The target was a type II secretion system protein GspG C-terminal domain-containing protein from Alphaproteobacteria.

Target sequence: MGSYWRVYALAFVAAGFCLAYSATAQAGCVGLSGTADGVDKKTAVARSQNALRDAIAEYKAAKRIGSVSITPMRAKPQPYWRDSVSPSLYQKPDVVTSQGHTICWSGVVSPTVCTSGAKICW

Starting minibinder sequence: SKQKILELLAAIDFSSPDAAKQLKEAYEEVLKLKPELSEETFQRLLAALVKIDIAEARQRAGFGEVSEEEKEALVAEVREILQ

Computed backbone of the complex, before any changes:
């Protein structure tokens, strides 16, 4: 008897598939992020990843969620961002890990500001 | 001057693509004020401006808007340092 109940939940998304065990947590997904600066890109990336990790932990605690899946999620810039007001501020390349998708740019005061984003599901 | 810095910061429209330019103008005024400040005060002021940098960047990236309450707190922190 395998533990396929998680597979059933995914396969029958419409589902409330089972009242069978309302003890199961309500399935859901949410996007979370962490933003931080640094004296260089490596530092800002690391600090933004830590901020994201903390945001995930806080969300899990507040909602009483156990394990989550984590999918890297790139920032979705505000519409005016695409007008290229400051395209030279973007610091390529993005950094993608299993823990998040990080985008960075030059800050006004700080050399680098990064945002790390993820979608978590349970 | 101190008053000019505070006026520039209060005028920042975080929903505008010009928000970074507005912050830059305030930062340039802070740099002009540096010779009149202790090193400790200058570093505190820079740290407060970095919080505004982070908030602007967060909104630009689409990960949360800067509320009027958050903006007021950021400006108030700078005002306290400049007193």
């Amino acid at each position: 008897m395998g533990s396929y109940w998680r597979v059933y939940a995914l396969a029958f998304v419409a589902a409330g598939f089972c009242l069978a065990y309302s003890a199961t947590a309500q399935a859901g997904c949410v996007g979370l992020s962490g933003t931080a600066d640094g004296v260089d890109k490596k530092t800002a990336v690391a600090r933004s990843q830590n901020a994201l990790r903390d945001a995930i932990a806080e969300y899990k605690a507040a909602k009483r969620i156990g394990s989550v899946s984590i999918t890297p999620m790139r920032a979705k810039p505000q519409p005016y961002w695409r007008d290229s007001v400051s395209p030279s501020l973007y610091q390529k390349p993005d950094v993608v890990t299993s823990q998040g998708h990080t985008i960075c740019w030059s800050g006004v005061v700080s050399p680098t500001v990064c945002t790390s984003g993820a979608k978590i599901c349970w | 001057s101190k008053q000019k810095i505070l006026e520039l910061l209060a005028a920042i429209d975080f929903s505008s693509p010009d928000a970074a330019k507005q912050l830059k103008e305030a930062y340039e005024e802070v740099l002009k004020l540096k010779p009149e400040l202790s090193e400790e005060t200058f570093q505190r002021l820079l740290a407060a401006l970095v919080k505004i940098d982070i908030a602007e960047a967060r909104q630009r990236a689409g990960f949360g808007e800067v509320s009027e309450e958050e903006k007021e707190a950021l400006v108030a922190e700078v005002r306290e340092i400049l007193q």

All structures and effects on binding described here were predicted by computation, not measured.

The first variant, Asp53Asn, altered a residue in the binder's third helix that lay against the target's Gly107–Val109 loop segment and hydrogen-bonded to the backbone of Val108, Val109 and Ser110. Carrying it, the binder was predicted to bind worse than the incumbent, the best design so far. Asn53 kept the bonds to Val108 and Val109 but lost Ser110 and Gly107. A carboxylate can accept hydrogen bonds on both oxygens, so it probably suited this run of backbone better than an amide did.

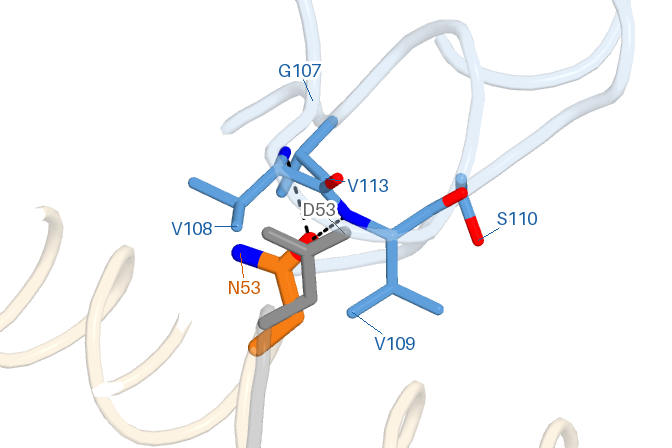
Asp53Asn beside target residues Gly107 to Ser110 and Val113, with the old side chain gray, the new one orange and the target's residues blue. Here and below, any dashes link polar atoms that lie close in one sampled model; a bond that most other predictions lack is treated as absent in the text.

Arg60Ile replaced a third-helix residue that rested on the target's Trp81 and Trp105 and made a backbone-to-backbone hydrogen bond with Gln78. Predicted binding was essentially unaffected, and the incumbent stayed. Ile60 touched Trp81 and Val85, giving up Trp105 and the Gln78 bond. Arginine's charge was apparently dispensable here.

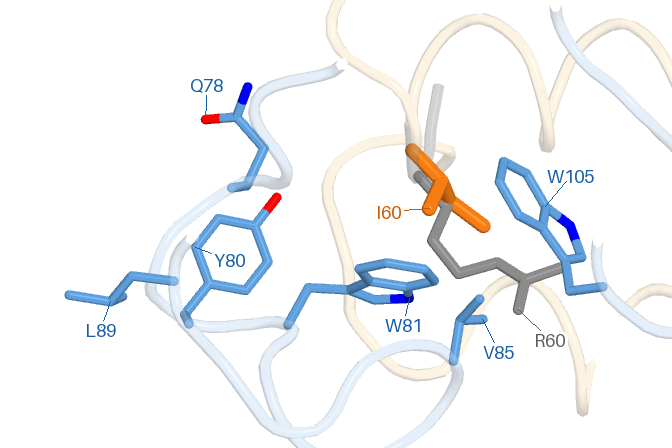
Arg60Ile with the target's Gln78, Trp81, Val85 and Trp105.

Arg60Val put a still shorter side chain beside the same tryptophans. Modelled recognition of the target remained intact, though no better, so arginine was retained. Val60 kept Trp81 and the Gln78 bond without reaching Trp105, which suggested that the long side chain brought little net benefit.

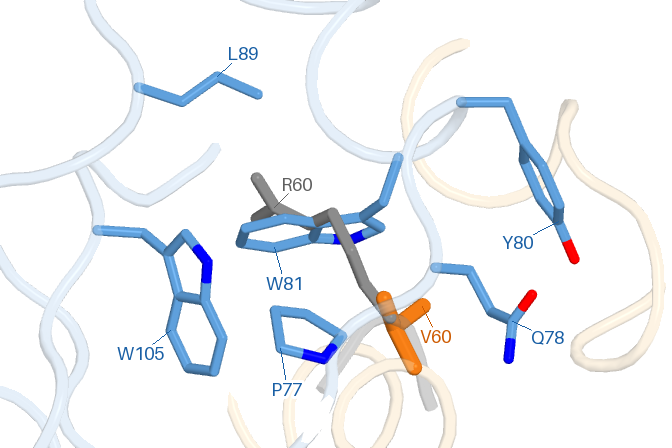
Arg60Val with the target's Gln78, Tyr80, Trp81 and Trp105.

Leu23Ile + Leu49Glu + Phe63Leu changed residues in the binder's second helix, third helix and following loop. Leu23 had touched the target's Val108, Leu49 its Val109, and Phe63 a patch formed by Ser33, Met73, Ala75, Thr115 and Gly117. With these replacements, the binder was predicted to bind far worse, and could not be placed reliably on the target. A charge beside a valine or the loss of the aromatic ring could have been costly, but the effects were not separable.

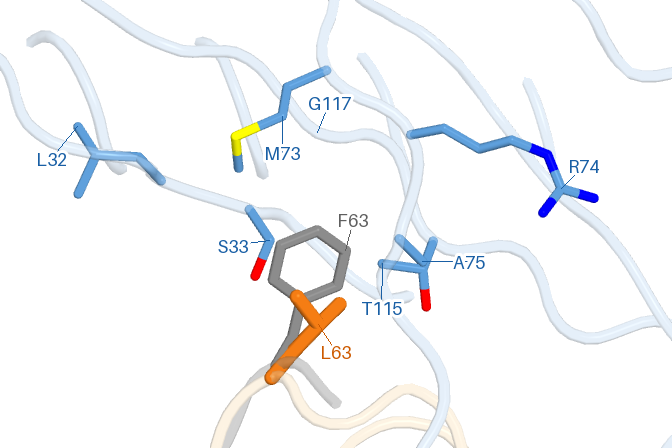
Phe63Leu, overlaid on the earlier design's pose, with the target's Ser33, Met73, Ala75, Thr115 and Gly117.

Pro17Val + Asp53Thr + Ala57Ser involved a binder loop proline lying on the target's Tyr80, the loop-binding aspartate, and a third-helix alanine facing the target's Trp105 and Val113. Computed binding was greatly diminished, and no dependable complex emerged. Threonine lacks the carboxylate and serine brings a hydroxyl to a nonpolar surface, although no single replacement could be blamed.

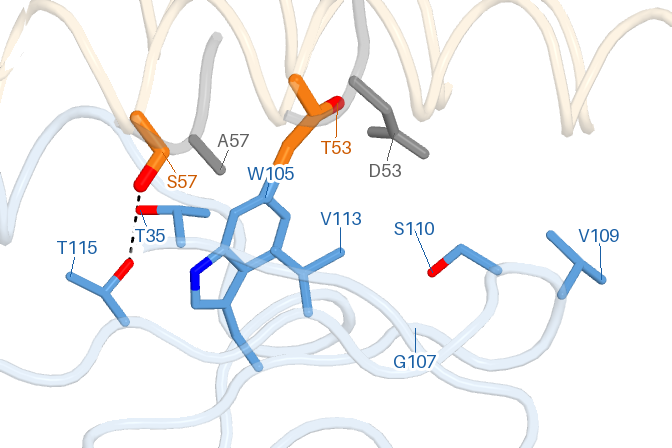
Asp53Thr and Ala57Ser with the target's Trp105, Val109, Ser110 and Val113.

Ile54Ala trimmed a third-helix side chain that sat on the target's strand residues Thr35 and Asp37. Predicted recognition was poorer. Ala54 only grazed Thr35 and Val113, the binder shifted, and its Arg60 and Ala61 lost their backbone bonds to the target's Gln78 and Lys76. Nonpolar bulk at this position probably helped to seat the whole helix.

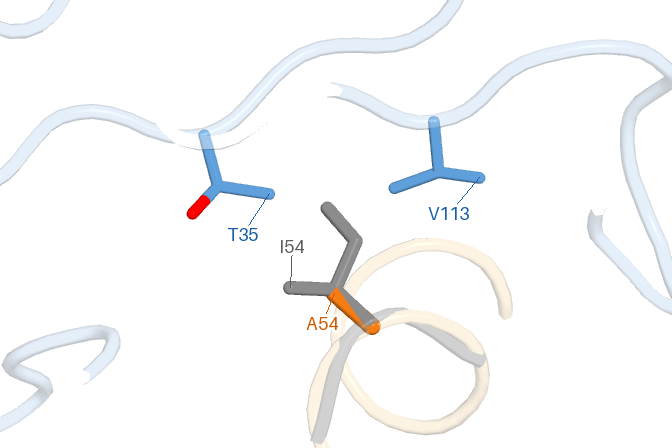
Ile54Ala with the target's Thr35 and Val113, the old binder superimposed on the new pose.

Arg58Gly removed a third-helix side chain that merely brushed the target's Thr35. Carrying it, the binder was expected to bind worse than the incumbent. Gly58 made no persistent contact, and the binder settled differently. So faint a lost contact hardly explained the result, though glycine may have loosened the helix at this point.

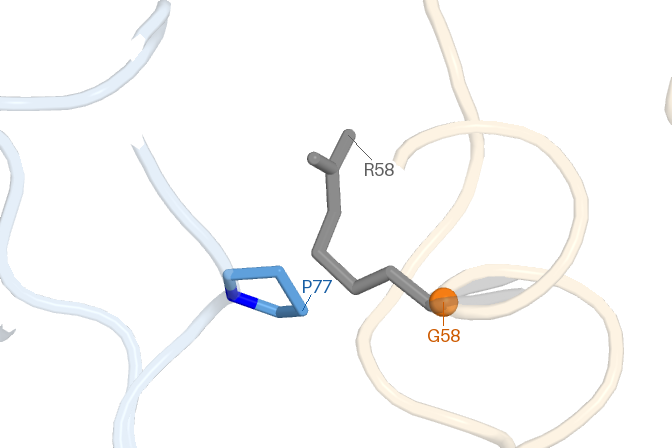
Arg58Gly near the target's Pro77, the old binder superimposed on the new pose.

Ala61Trp enlarged a residue at the end of the third helix that touched the target's Trp105 and was hydrogen-bonded, backbone to backbone, to Lys76. Binding was diminished in the prediction. Trp61 reached Val85 and Tyr90 as well as Trp105, but the Lys76 bond disappeared and the binder's Ala57 left the target's Val113. The ring apparently gained its contacts at the expense of a close fit.

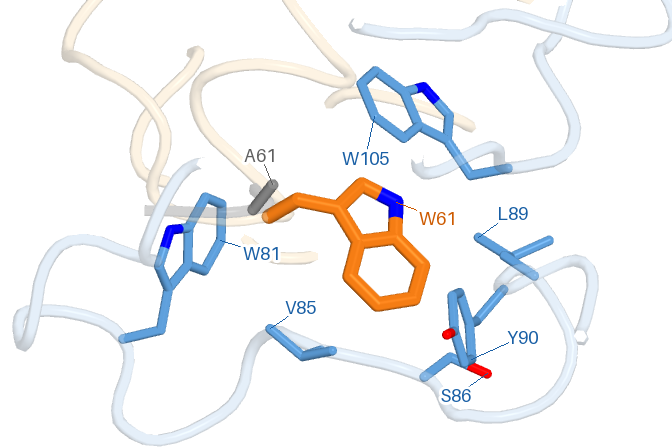
Ala61Trp with the target's Val85, Tyr90 and Trp105, the old binder superimposed on the new pose.

Asp53Tyr put an aromatic ring where the carboxylate had engaged the target's Val108–Ser110 backbone. Modelled recognition was much poorer, and the binder's placement became uncertain. Tyrosine was probably too large for the site and unable to reproduce those hydrogen bonds.

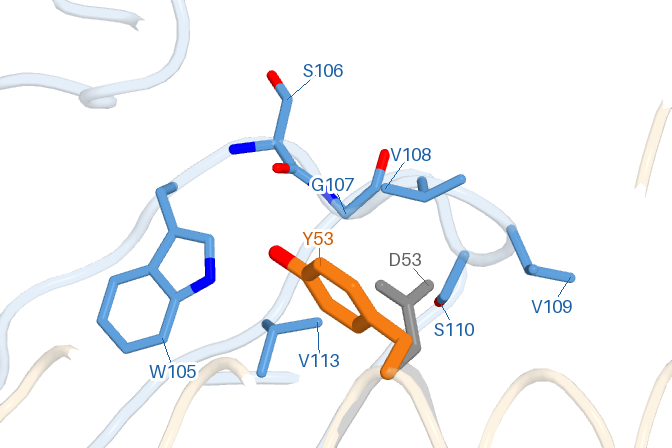
Asp53Tyr, overlaid on the earlier design's pose, with the target's Gly107 to Ser110 and Val113.

Ile54Leu exchanged the side chain on the target's Thr35 and Asp37 for its isomer. Carrying it, the binder was predicted to bind far better, and this variant became the incumbent. Leu54 kept both contacts and added Ala36 and Val113. The binder's Phe63 gained a backbone hydrogen bond to the target's Ser33 and a contact with Arg74, although Arg60 lost its bond to Gln78. Leucine branches farther from the backbone than isoleucine and favors helices, so it plausibly fitted the strand surface better while supplying the bulk that alanine had lacked.

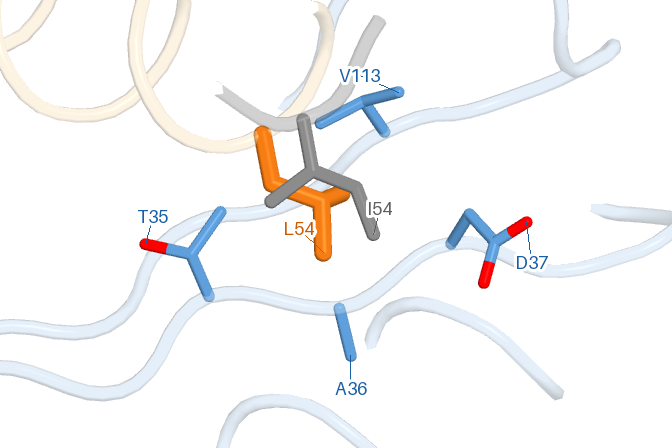
Ile54Leu with the target's Thr35, Ala36, Asp37 and Val113.

Ser16Ala, made with Leu54 now in place, removed a hydroxyl from a binder loop residue in glancing contact with the target's Tyr80 and Trp81. Computed binding was diminished. Ala16 grazed only Tyr80, a difference too small to account convincingly for the loss.

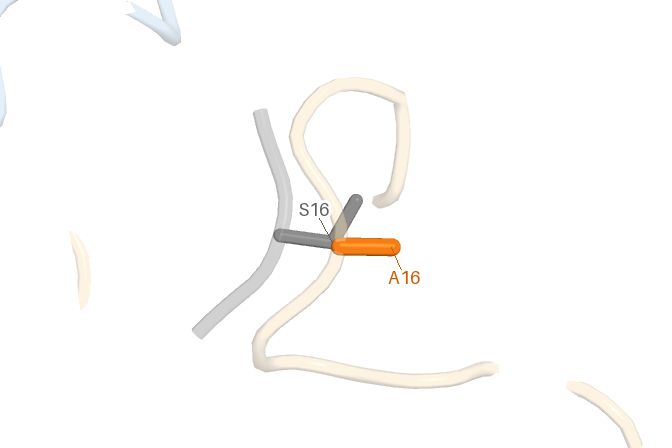
Ser16Ala, with no target residue near enough to be drawn.

Asp53Leu + Leu54Tyr + Ala57Ser altered the third-helix face that met the target's Gly107–Ser110 loop, Thr35–Asp37 strand, Val113 and Trp105. Predicted recognition was much poorer, with no trustworthy arrangement of the two proteins. Leucine's side chain cannot accept hydrogen bonds and tyrosine may have crowded the strand, but the share of each replacement remained unknown.

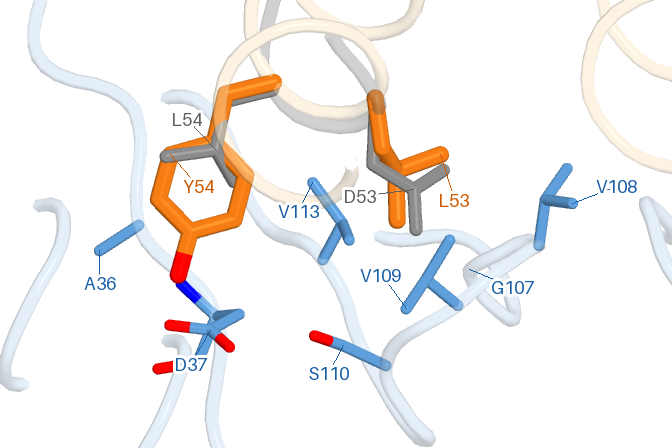
Asp53Leu and Leu54Tyr, overlaid on the earlier design's pose, with the target's Ala36, Asp37, Gly107 to Ser110 and Val113.

Ala61Ile introduced a branched side chain at the binder position adjoining the target's Lys76 and Trp105. With it, the binder was expected to bind far worse. Ile61 nevertheless kept both interactions and added Ala75 and Thr115, so the contacts did not explain the decline. Taken with the tryptophan variant, the result suggested little tolerance for bulk here.

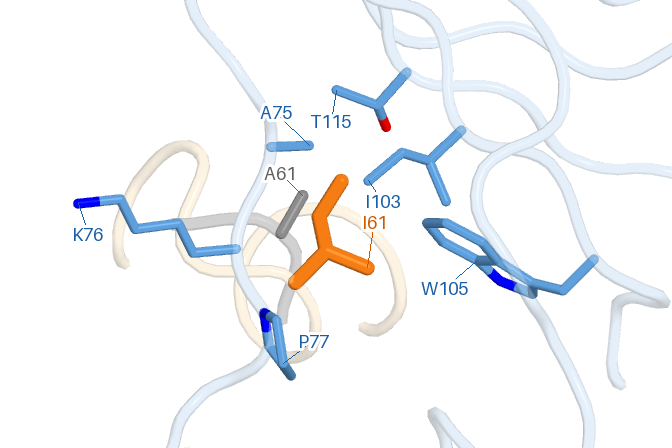
Ala61Ile with the target's Ala75, Lys76, Trp105 and Thr115.

Ala20Ile + Leu46Lys + Asp53Glu surrounded the target's Gly107–Ser110 loop. Ala20, in the binder's second helix, had grazed Val108, while Leu46, in the third, had grazed Val109, and Asp53 had bonded to the loop's backbone. Modelled binding was enhanced, and all the replacements passed into a new incumbent. Ile20 now rested on Val108 and Lys46 on Val109, which the binder's Leu23 also reached. Glu53 preserved the backbone bonds and touched Val113, although Phe63 lost its bond to the target's Ser33. Fuller enclosure of the valines, with a carboxylate retained, was a plausible cause, but the gain belonged to the set as a whole.

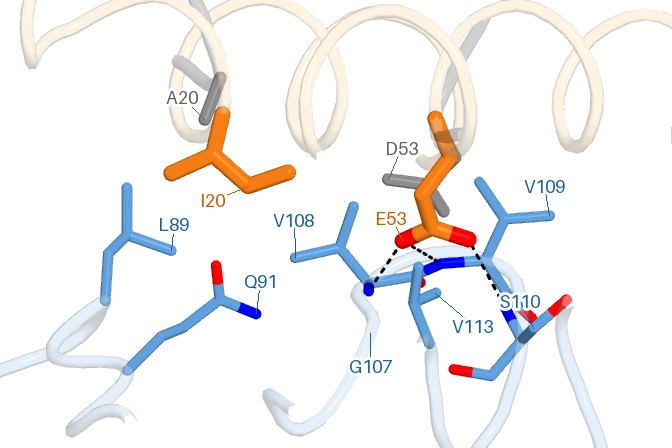
Asp53Glu and Ala20Ile with the target's Gly107 to Ser110 and Val113.

Val50Met lengthened a third-helix residue that touched both Asp37 and Val109 of the target. Recognition was predicted to be poorer. Met50 held Val109 but lost Asp37, suggesting that compact valine bridged strand and loop better than a flexible chain could.

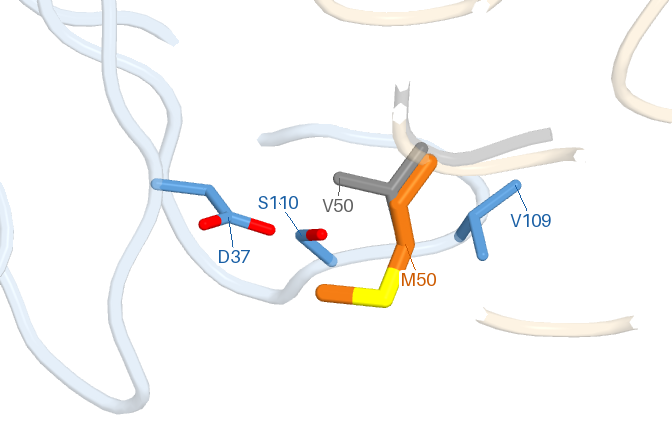
Val50Met with the target's Asp37, Val109 and Ser110.

Lys21Tyr + Glu53Asp + Ala61Val changed a second-helix lysine with no lasting target contact, the glutamate holding the target's loop, and the alanine bonded to the target's Lys76. Carrying these, the binder was predicted to bind far worse. Tyr21 reached Val85 and Asp53 kept the loop's hydrogen bonds, but the binder's Leu23 left Val109. Val61 touched Ala75, Trp105 and Thr115, just as isoleucine had. That resemblance made it a suspect, though it was not tested alone.

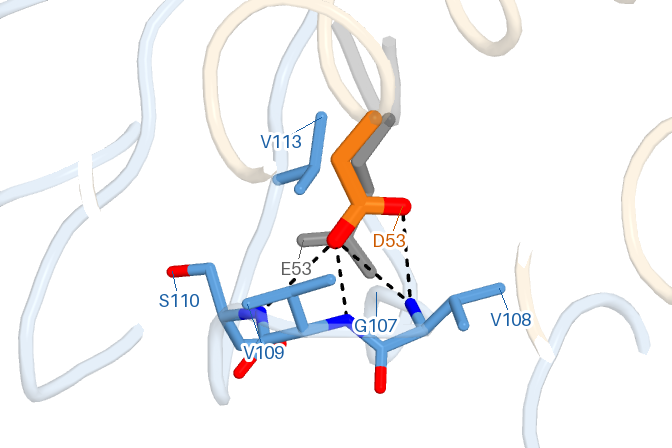
Glu53Asp with the target's Gly107 to Ser110 and Val113.

Glu53Gln + Arg60Met + Phe63Leu replaced the loop-binding carboxylate, an arginine by then lying on the target's Tyr80 and Trp105 and bonded again to Gln78, and the ring covering the patch around the target's Met73. Computed binding was greatly diminished. Gln53 lost the hydrogen bond to Val108, Met60 lay on Trp81 and Trp105 without the Gln78 bond, and Leu63 retained only Ser33 and Thr115. The amide and the smaller footprint of leucine were both plausible contributors.

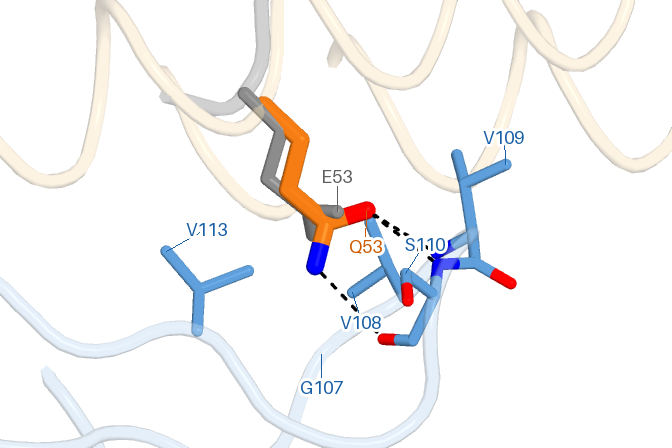
Glu53Gln with the target's Gly107 to Ser110 and Val113.

Arg60Gly removed the binder side chain that rested on the target's Tyr80 and Trp105. Predicted recognition was better, and the variant became the incumbent. Gly60 kept the backbone bond to Gln78. New hydrogen bonds ran from the binder's Phe14 backbone to the target's Tyr80, from its Pro17 backbone to Ser84, and from its Glu56 to Trp81, while Pro17 no longer lay on Tyr80. Isoleucine and valine had made no difference in the starting design, so clearing the side chain altogether may have been what let the target's short helix settle against the binder.

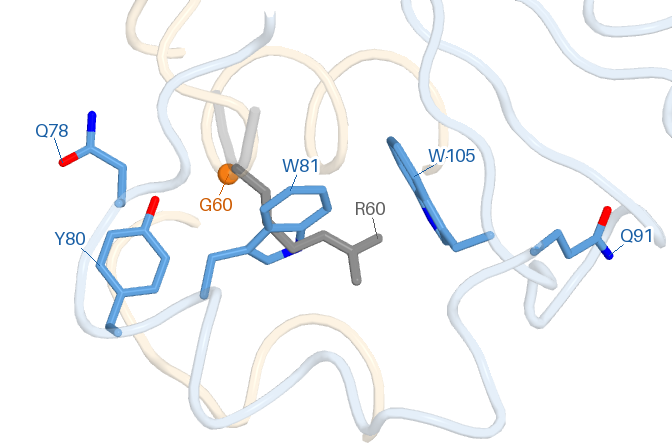
Arg60Gly with the target's Gln78, Tyr80, Trp81 and Trp105.

Glu53Met + Ala57Met + Gly60Glu altered the binder's contacts with the target's Gly107–Ser110 loop, Trp105 and Gln78, respectively. Carrying them, the binder was expected to bind far worse, and no reliable complex was obtained. Losing the carboxylate at 53 and adding bulk near the target's tryptophans could each have contributed.

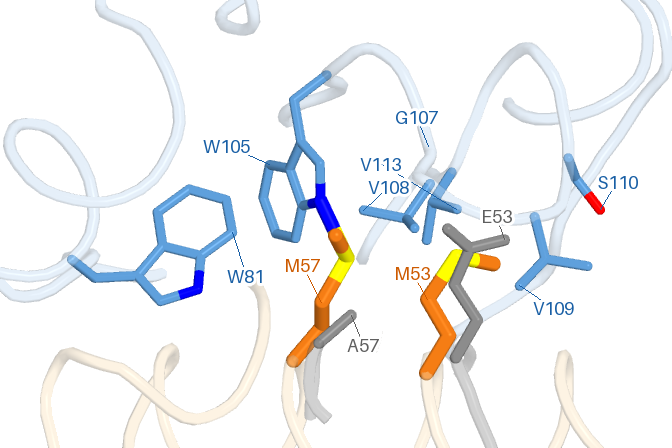
Glu53Met and Ala57Met with the target's Trp81, Trp105, Gly107 to Ser110 and Val113.

The best design overall was therefore the Arg60Gly variant, which differed from the start by Ala20Ile + Leu46Lys + Asp53Glu + Ile54Leu + Arg60Gly. It was predicted to bind far better than the starting design, through a confidently modelled interface.

Final sequence: SKQKILELLAAIDFSSPDAIKQLKEAYEEVLKLKPELSEETFQRLKAALVKIELAEARQGAGFGEVSEEEKEALVAEVREILQ

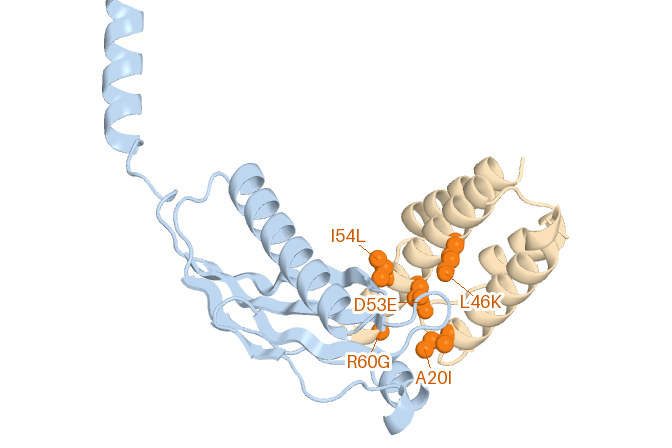
The whole final complex, with the target pale blue, the binder pale orange and the side chains that differ from the start as orange spheres.

The predictions favored a binder whose third helix carried most of the interface. At binder position 53 they favored a carboxylate, aspartate or glutamate, to engage the backbone of the target's Val108, Val109 and Ser110. Around it, the binder's Leu23, Lys24, Tyr27, Lys46, Leu49 and Val50 enclosed the two valines, with compact Val50 also reaching the target's Asp37. Position 54 was best served by leucine, lying across the target's Thr35–Asp37 strand and Val113. Phenylalanine at 63 covered the patch around the target's Met73, although its replacement was tested only in combinations.

Near the target's tryptophans, the predictions favored small binder residues. Alanine at 61 and glycine at 60 made backbone bonds to the target's Lys76 and Gln78, and alanine at 57 lay on Trp105. In the final model, the target's Tyr80, Trp81 and Ser84 were held by hydrogen bonds from the binder's Phe14, Pro17, Glu56 and Gln59, with Ile20 now resting on Ser84. The changes to avoid, on these predictions, were an uncharged residue at binder position 53, alanine at 54, methionine at 50, added bulk at 61, and the loss of Ser16 or Arg58, which mattered more than their faint contacts suggested.